Side-chain changes in a minibinder against 5-carboxymethyl-2-hydroxymuconate delta isomerase

The target was 5-carboxymethyl-2-hydroxymuconate delta isomerase, an enzyme of bacterial aromatic catabolism. The site comprised one face of a helix, the loop following it and the start of the next helix. All structures and outcomes described here were computed, and none was tested by experiment.

Target sequence: MPHLHMEYTANLAGLKADVALLRLNNALVASGQFAAESDIKSRAVKLETFRVGTGMGERGFVHVKLALLSGRSPEIKKQLADSLLAVVQELGPWPADVSVQLCVEILDIDRGPYAKALIGN

Starting binder sequence: NSAFFRRYRRVRRRFDALDALAEAAAEVAEEEGSEESEERLQRLLRARQEPLKIIMAMEKEYYQ

The predicted pose of the binder on its target:
């Protein structure tokens, strides 16, 4: 069901990825869009090699992708994106000498061919 | 401290119970597609919010 991916640049020293994922997952539960909290699967990747534009200044980014089964309205997707962005904005502390861009993207999973199984009790 | 974790476990149990009910209600709503089954699902999702807010506040405190 929902899959959240957070990619972030290595120059964001105050960002604790495990706490960020917990708070992002909590925001998804709070949205009321997902009936089982354990369906929410999130992961993070720290980017050691990155670039933001062509400029000389110290720059970084956090990119959150939320993939969910198709069928939700654009309004609901926007609300989800805004909620996740608010979580990311409150993370920190942010480095004072880095210009950081925070982005959230909502992606549809093709509903028909999506497959899932549960192992265990 | 033990008082903090006892409170967390109590609230978590309430959340887990409502979450399990919401999951079951979602399965019924998917099968039946009725207004009544959808209303029950939405009621449970709303009820789940109360303990969730408490859990979220406690997790913020813990990870300070």
């Amino acid at each position: 069901m929902p899959h959240l991916h957070m990619e972030y640049t290595a120059n964001l020293a105050g960002l604790k990825a495990d706490v960020a994922l917990l708070r992002l997952n909590n925001a998804l539960v709070a949205s009321g869009q997902f009936a089982a909290e354990s369906d929410i699967k999130s992961r993070a990747v720290k980017l050691e090699t990155f670039r933001v534009g062509t400029g000389m200044g110290e720059r970084g980014f956090v990119h959150v992708k939320l993939a969910l089964l198709s069928g939700r309205s654009p309004e609901i997707k926007k609300q989800l994106a805004d909620s996740l962005l608010a979580v990311v904005q409150e993370l920190g502390p942010w480095p004072a000498d880095v210009s950081v861009q925070l982005c959230v993207e909502i992606l549809d999973i093709d509903r028909g061919p999506y497959a899932k199984a549960l192992i265990g009790n | 401290n033990s008082a903090f974790f006892r409170r967390y476990r109590r609230v978590r149990r309430r959340f887990d119970a409502l979450d399990a009910l919401a999951e079951a209600a979602a399965e019924v709503a998917e099968e039946e597609g009725s207004e009544e089954s959808e209303e029950r699902l939405q009621r449970l999702l709303r009820a789940r919010q109360e303990p969730l807010k408490i859990i979220m506040a406690m997790e913020k405190e813990y990870y300070q």

The 64-residue binder met the site with two helices. The first lay mainly against target Ala36 and Glu37, while the second ran along the target from Val19 to Ala35. Below, residues belong to the binder unless assigned to the target.

Trial 1. Arg12Met, Met56His and Tyr63Phe were made together in the starting design, where Arg12 formed a salt bridge with target Glu37, Met56 rested on target Asn26, and Tyr63 touched target Val19. The combination was predicted to be severely damaging and was discarded. The variant could not be placed reliably on the target, and no single change could be blamed.

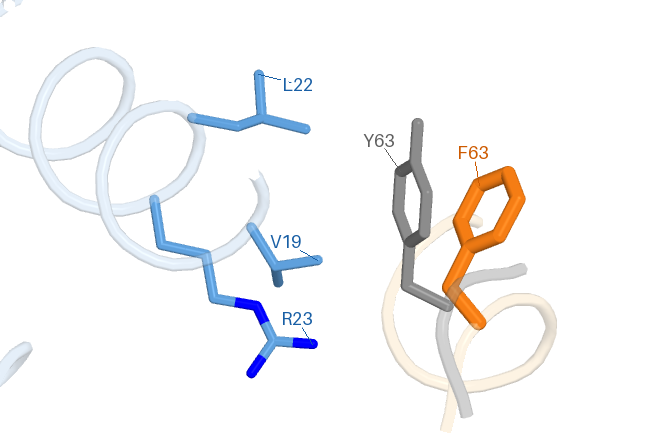
Tyr63Phe is superimposed on the earlier pose near target Val19, Leu22 and Arg23, with the old side chain gray, the new one orange and target residues blue. These views use one predicted model apiece and draw its polar contacts as dashes; only those that persist from model to model count as bonds in the text.

Trial 2. Asp19Tyr replaced a first-helix residue that lay against target Ala36 and Glu37 and hydrogen bonded to the latter's backbone, despite their like charges. The modelled interaction became much weaker, and the starting design remained the running best. No dependable binding mode emerged, possibly because a bulky ring could not fit where the short aspartate approached the target backbone.

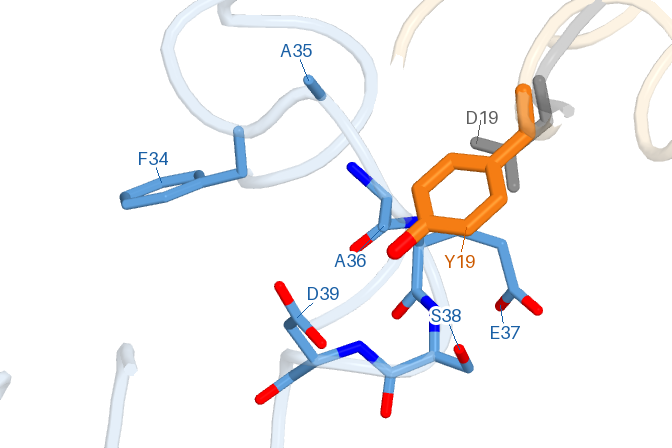
Asp19Tyr is overlaid on the earlier pose beside target Phe34 through Asp39.

Trial 3. Glu23Ser, Arg43Ser and Glu59Gln were combined. Glu23 had touched target Ala36 and Glu59 target Leu22, while Arg43 had no consistent partner. The set was computed to be favorable and became the running best. Both packing contacts survived and Gln59 added a hydrogen bond to target Asn26, although Lys60 lost its salt bridge with target Glu90. The new bond may have helped, but its contribution was not isolated.

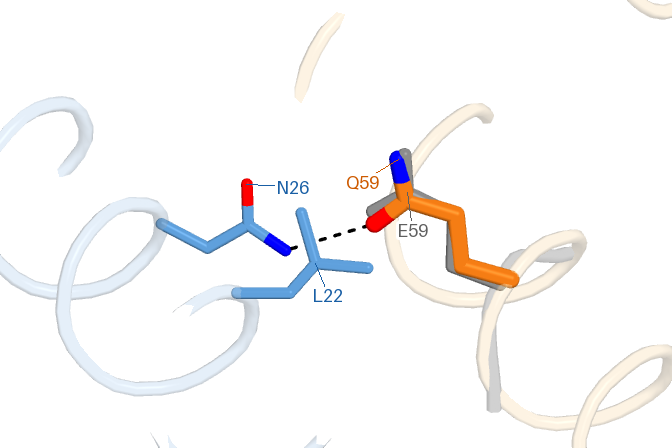
Glu59Gln is shown with target Leu22 and Asn26.

Trial 4. Ala22Ser altered a first-helix residue that only grazed target Ala35. The change was predicted to be advantageous and was carried forward. Ser22 sat against target Ala35, and neighboring Ser23 gained a backbone-to-backbone hydrogen bond with the same residue. The benefit may therefore have come from closer seating of the helix against the loop.

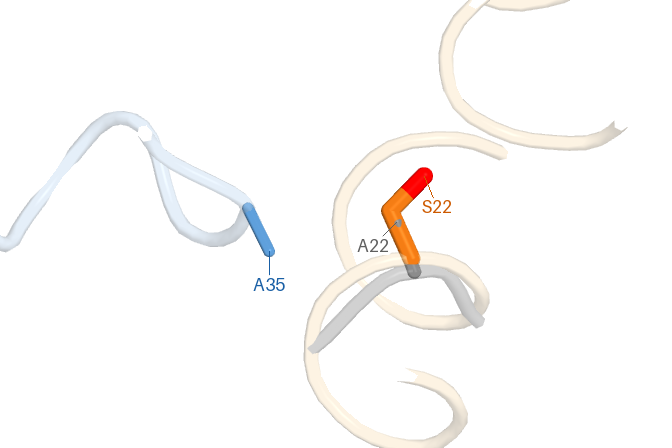
Ala22Ser is shown beside target Ala35.

Trial 5. Arg48Leu replaced the second-helix arginine that hydrogen bonded to the backbone of target Val29, Phe34 and Ala35. It was computed to be highly unfavorable and was not kept. Leu48 made no lasting contact, and Ser22 and Leu45 both lost their packing against target Ala35. Arginine can donate hydrogen bonds to several carbonyls at once, so the nonpolar leucine probably removed an anchor for the loop.

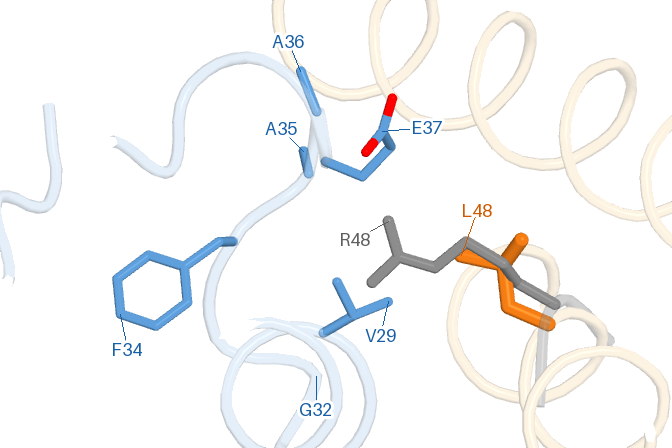
Arg48Leu is shown with target Val29, Gly32 and Phe34 through Glu37.

Trial 6. Gln49Asn shortened a second-helix side chain that touched target Ala30 and hydrogen bonded to its backbone. The modelled interaction became stronger, making this variant the running best. Asn49 kept both contacts, while Ser22 ceased to pack against target Ala35. A shorter amide may be easier to hold in place, but the contacts alone did not explain the gain.

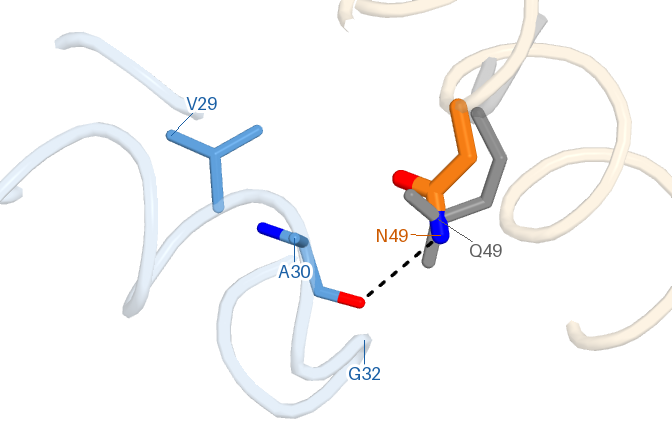
Gln49Asn is shown with target Val29, Ala30 and Gly32.

Trial 7. Arg48Lys, Gln59His and Tyr63His were introduced along the second helix. Arg48 had bonded to the backbone of target Val29, Phe34 and Ala35, Gln59 had engaged target Leu22 and Asn26, and Tyr63 by now covered target Val19 and Leu22. The set was predicted to be damaging and was dropped. His59 preserved the contacts of Gln59, but Lys48 bonded only to target Ala35 and His63 reached only target Val19. Ser23 lost its backbone bond and Asn49 left target Ala30, although Ser22 gained a bond to target Ala35. Lysine's narrower hydrogen bonding was one plausible cause among several.

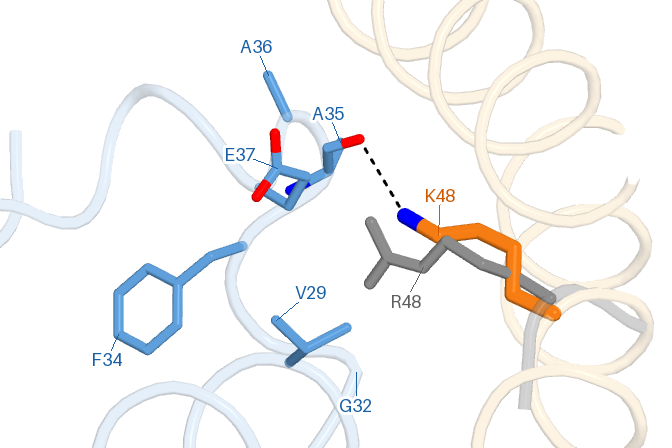
Arg48Lys is shown with target Val29, Gly32 and Phe34 through Glu37.

Trial 8. Ser23Glu restored the original residue at a position that touched target Ala36 and bonded through its backbone to target Ala35. The change was predicted to be tolerated, without clear gain, so Ser23 stayed. Glu23 made the same contacts, consistent with an interaction that depended mostly on the main chain.

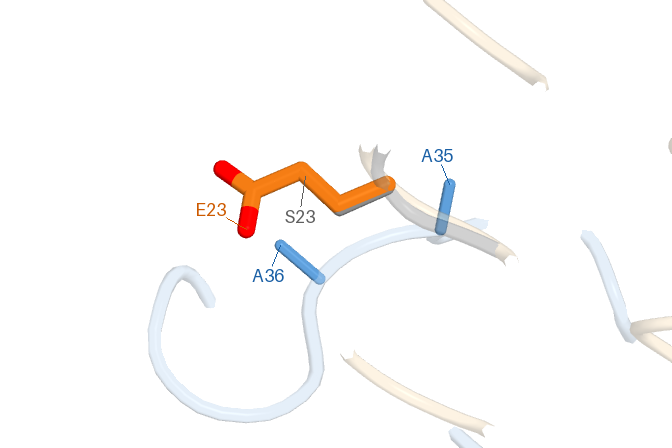
Ser23Glu is shown beside target Ala35 and Ala36.

Trial 9. Arg12Val replaced the first-helix arginine that paired with target Glu37. The modelled interaction was essentially unchanged, and the running best was retained. Val12 had no stable contact with the target, and Tyr63 no longer touched target Leu22. The salt bridge apparently contributed little, as is common for ion pairs exposed to water.

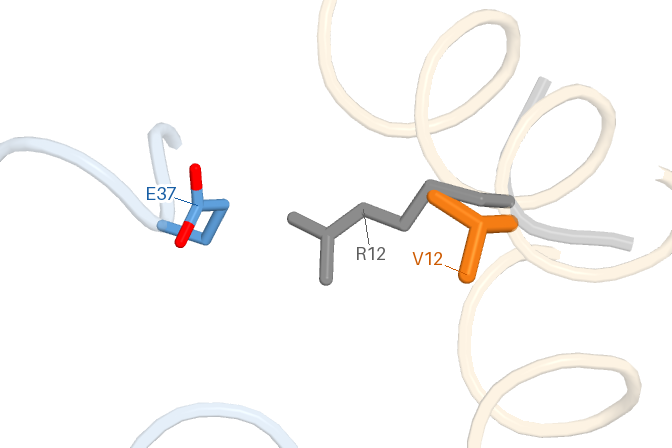
Arg12Val is shown with target Glu37.

Trial 10. Asp19Glu lengthened the acidic side chain that lay against target Ala36 and Glu37 and bonded to the latter's backbone. This was computed to be unfavorable, and Asp19 was kept. Glu19 retained those contacts, still near the like charge, and also touched target Ala35, but Ser23 lost its backbone bond to that alanine. The extra methylene may have nudged the helix away from the loop.

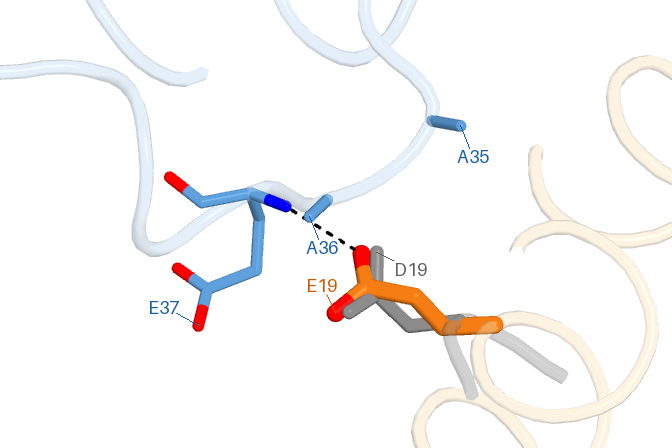
Asp19Glu is shown with target Ala35, Ala36 and Glu37.

Trial 11. Phe15Tyr, Asp19Gln and Arg40Leu were made together. Phe15 had rested on target Val29 and Glu37, Asp19 had engaged target Ala36 and Glu37, and Arg40 had no regular contact. The modelled interaction became far weaker, and the set was rejected. Tyr15 touched only target Val29, while Gln19 bonded to the backbone of target Ala35 and Glu37 but left target Ala36. Leu52 gained contact with target Asn26, whereas the Arg12 salt bridge, the Ser23 backbone bond and the Tyr63 contact with target Leu22 disappeared. Enlarging two residues on adjacent turns may have displaced the first helix.

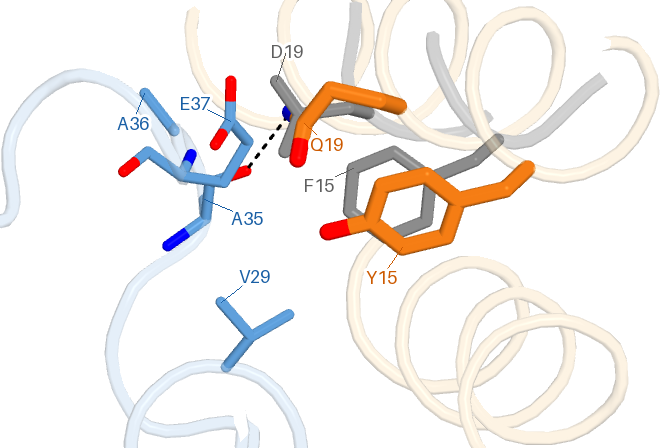
Asp19Gln and Phe15Tyr are shown with target Val29 and Ala35 through Glu37.

Trial 12. Asp19Gln was next combined with Ser23Glu and Glu50Ala. Asp19 and Ser23 had together held target Ala35 through Glu37, while Glu50 lacked a steady partner. The variant was predicted to be damaging and was set aside. Gln19 kept the packing and bonded to the backbone of target Ala35 and Glu37, but position 23 lost its backbone bond. Since Ser23Glu alone had been tolerated and Ala50 made no lasting contact, the longer residue at position 19 was the likeliest cause, even though it removed a like-charge pairing.

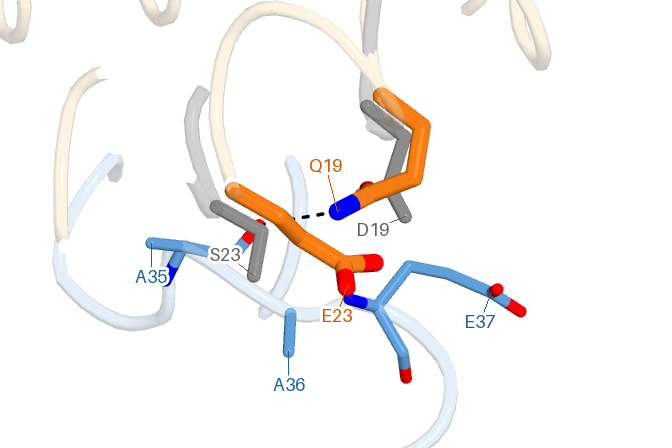
Asp19Gln and Ser23Glu are shown with target Ala35, Ala36 and Glu37.

Trial 13. Leu45Met, Arg48Met and Leu52Phe altered successive turns of the second helix. Leu45 had touched target Gly32 and Ala35, Arg48 had bonded to the backbone in and before the loop, and Leu52 had covered target Val29 and Ala30. The combination was computed to be strongly unfavorable and was not adopted. No reliable complex was obtained. In light of trial 5, losing Arg48 could have been sufficient.

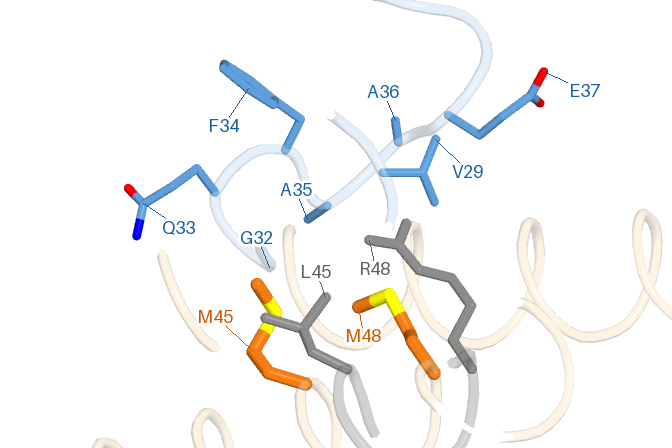
Arg48Met and Leu45Met are overlaid on the earlier pose near target Val29 and Gly32 through Glu37.

Trial 14. Leu52Phe alone enlarged the side chain resting on target Val29 and Ala30. The modelled interaction weakened, so leucine was retained. Phe52 lay against target Asn26 and Val29, and neither it nor Asn49 packed against target Ala30, although Ser22 regained contact with target Ala35. The large ring probably fitted this part of the helix less well.

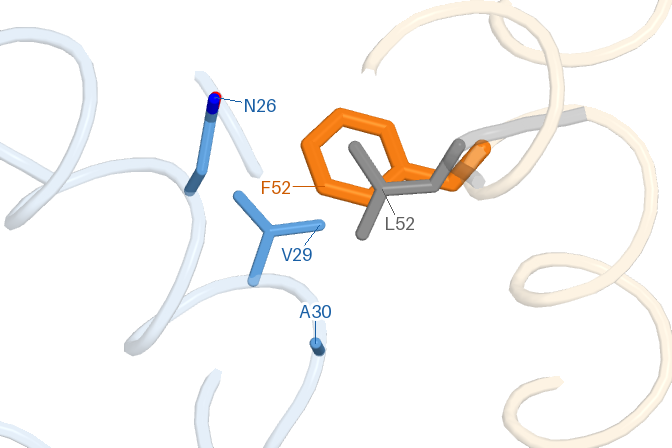
Leu52Phe is shown with target Asn26, Val29 and Ala30.

Trial 15. Phe15Asn, Asp19Trp and Met56Ala were combined. Phe15 had contacted target Val29 and Glu37, Asp19 target Ala36 and Glu37, and Met56 target Asn26. The set was predicted to be very damaging and was discarded. The binder's placement became uncertain, leaving no new contacts to assess. Bulk at position 19 recalled trial 2, but reduced nonpolar surface at the other positions may also have mattered.

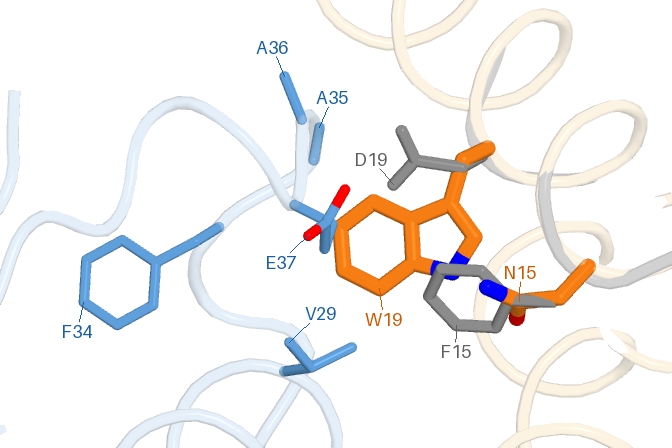
Asp19Trp and Phe15Asn are superimposed on the earlier pose near target Val29 and Phe34 through Glu37.

Trial 16. Asn49Val replaced the amide that touched target Ala30 and bonded to its backbone. It was computed to be unfavorable, leaving the running best unchanged. Val49 made no persistent contact, though Ser22 gained a hydrogen bond to the backbone of target Ala35 and Arg48 packed against that residue. A short, branched, nonpolar side chain presumably could neither reach target Ala30 nor bond to it.

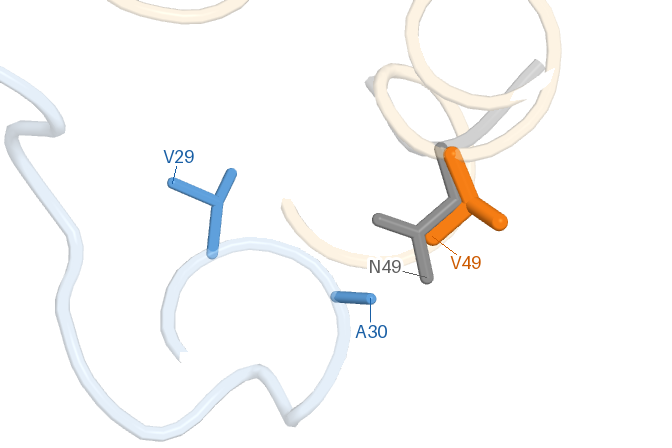
Asn49Val is shown beside target Val29 and Ala30.

Trial 17. Leu52His put a polar ring in place of the leucine on target Val29 and Ala30. The change was predicted to be tolerated but offered no clear advantage and was not carried forward. His52 kept both contacts and added packing and a hydrogen bond with target Asn26. Ser22 again touched target Ala35, while Asn49 lost its hold on target Ala30. These gains and losses may have cancelled, helped by a bond that phenylalanine could not form.

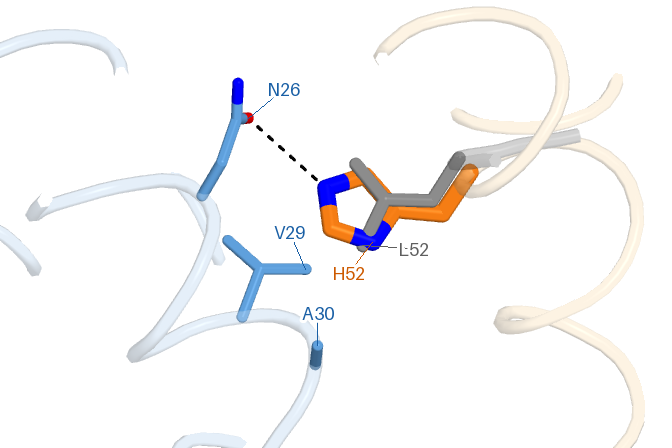
Leu52His is shown with target Asn26, Val29 and Ala30.

Trial 18. Asn49Gln and Gln59Glu, both reversions, were combined with Ala57Pro. Asn49 had engaged target Ala30 and Gln59 target Leu22 and Asn26, while Ala57 had no steady contact. The modelled interaction became weaker, and the set was not kept. Gln49 and Glu59 preserved their predecessors' contacts. Leu45 left target Gly32, Ser22 bonded to the backbone of target Ala35, and Lys60 touched target Arg23. Reversing trial 6 or straining the helix with proline could each have contributed.

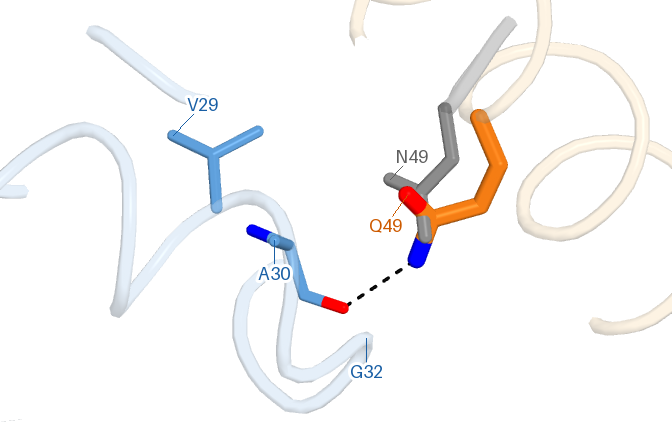
Asn49Gln is shown with target Val29, Ala30 and Gly32.

The best design overall came from trial 6 and carried Ala22Ser, Glu23Ser, Arg43Ser, Gln49Asn and Glu59Gln. Its interface was predicted with confidence, and its modelled interaction was much stronger than that of the starting design.

Final binder sequence: NSAFFRRYRRVRRRFDALDALSSAAAEVAEEEGSEESEERLQSLLRARNEPLKIIMAMQKEYYQ

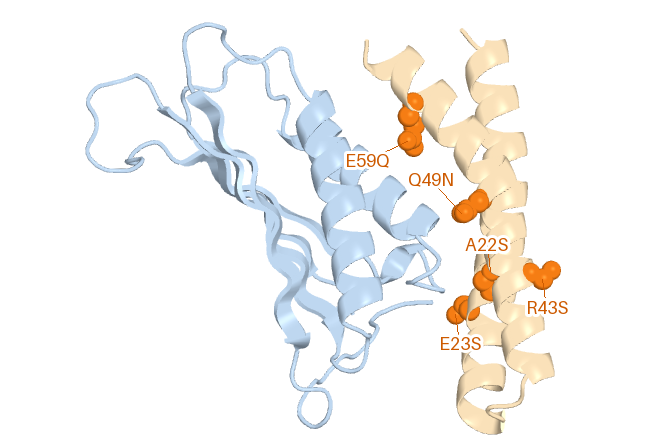
The final complex is shown with the target pale blue, the binder pale orange and side chains that differ from the start as orange spheres.

Overall, the predictions favored a binder that hydrogen bonded to the target backbone between Val29 and Glu37. Arg48 and the short Asp19 appeared to carry the interface, since every variant replacing either was computed to be unfavorable. They were supported by asparagine at position 49 and serine at position 22, which brought with it a main-chain bond from position 23 to target Ala35.

Around this polar center, the favored design packed Phe15, Leu45, Leu52, Met56 and Tyr63 against the target and paired Gln59 with target Asn26. Of these positions, only 52 was varied alone, and it accepted histidine as well as leucine. The Arg12 salt bridge appeared dispensable, and position 23 took serine or glutamate. The predictions argued against longer or bulkier residues at position 19, nonpolar residues at 48, valine at 49 and phenylalanine at 52.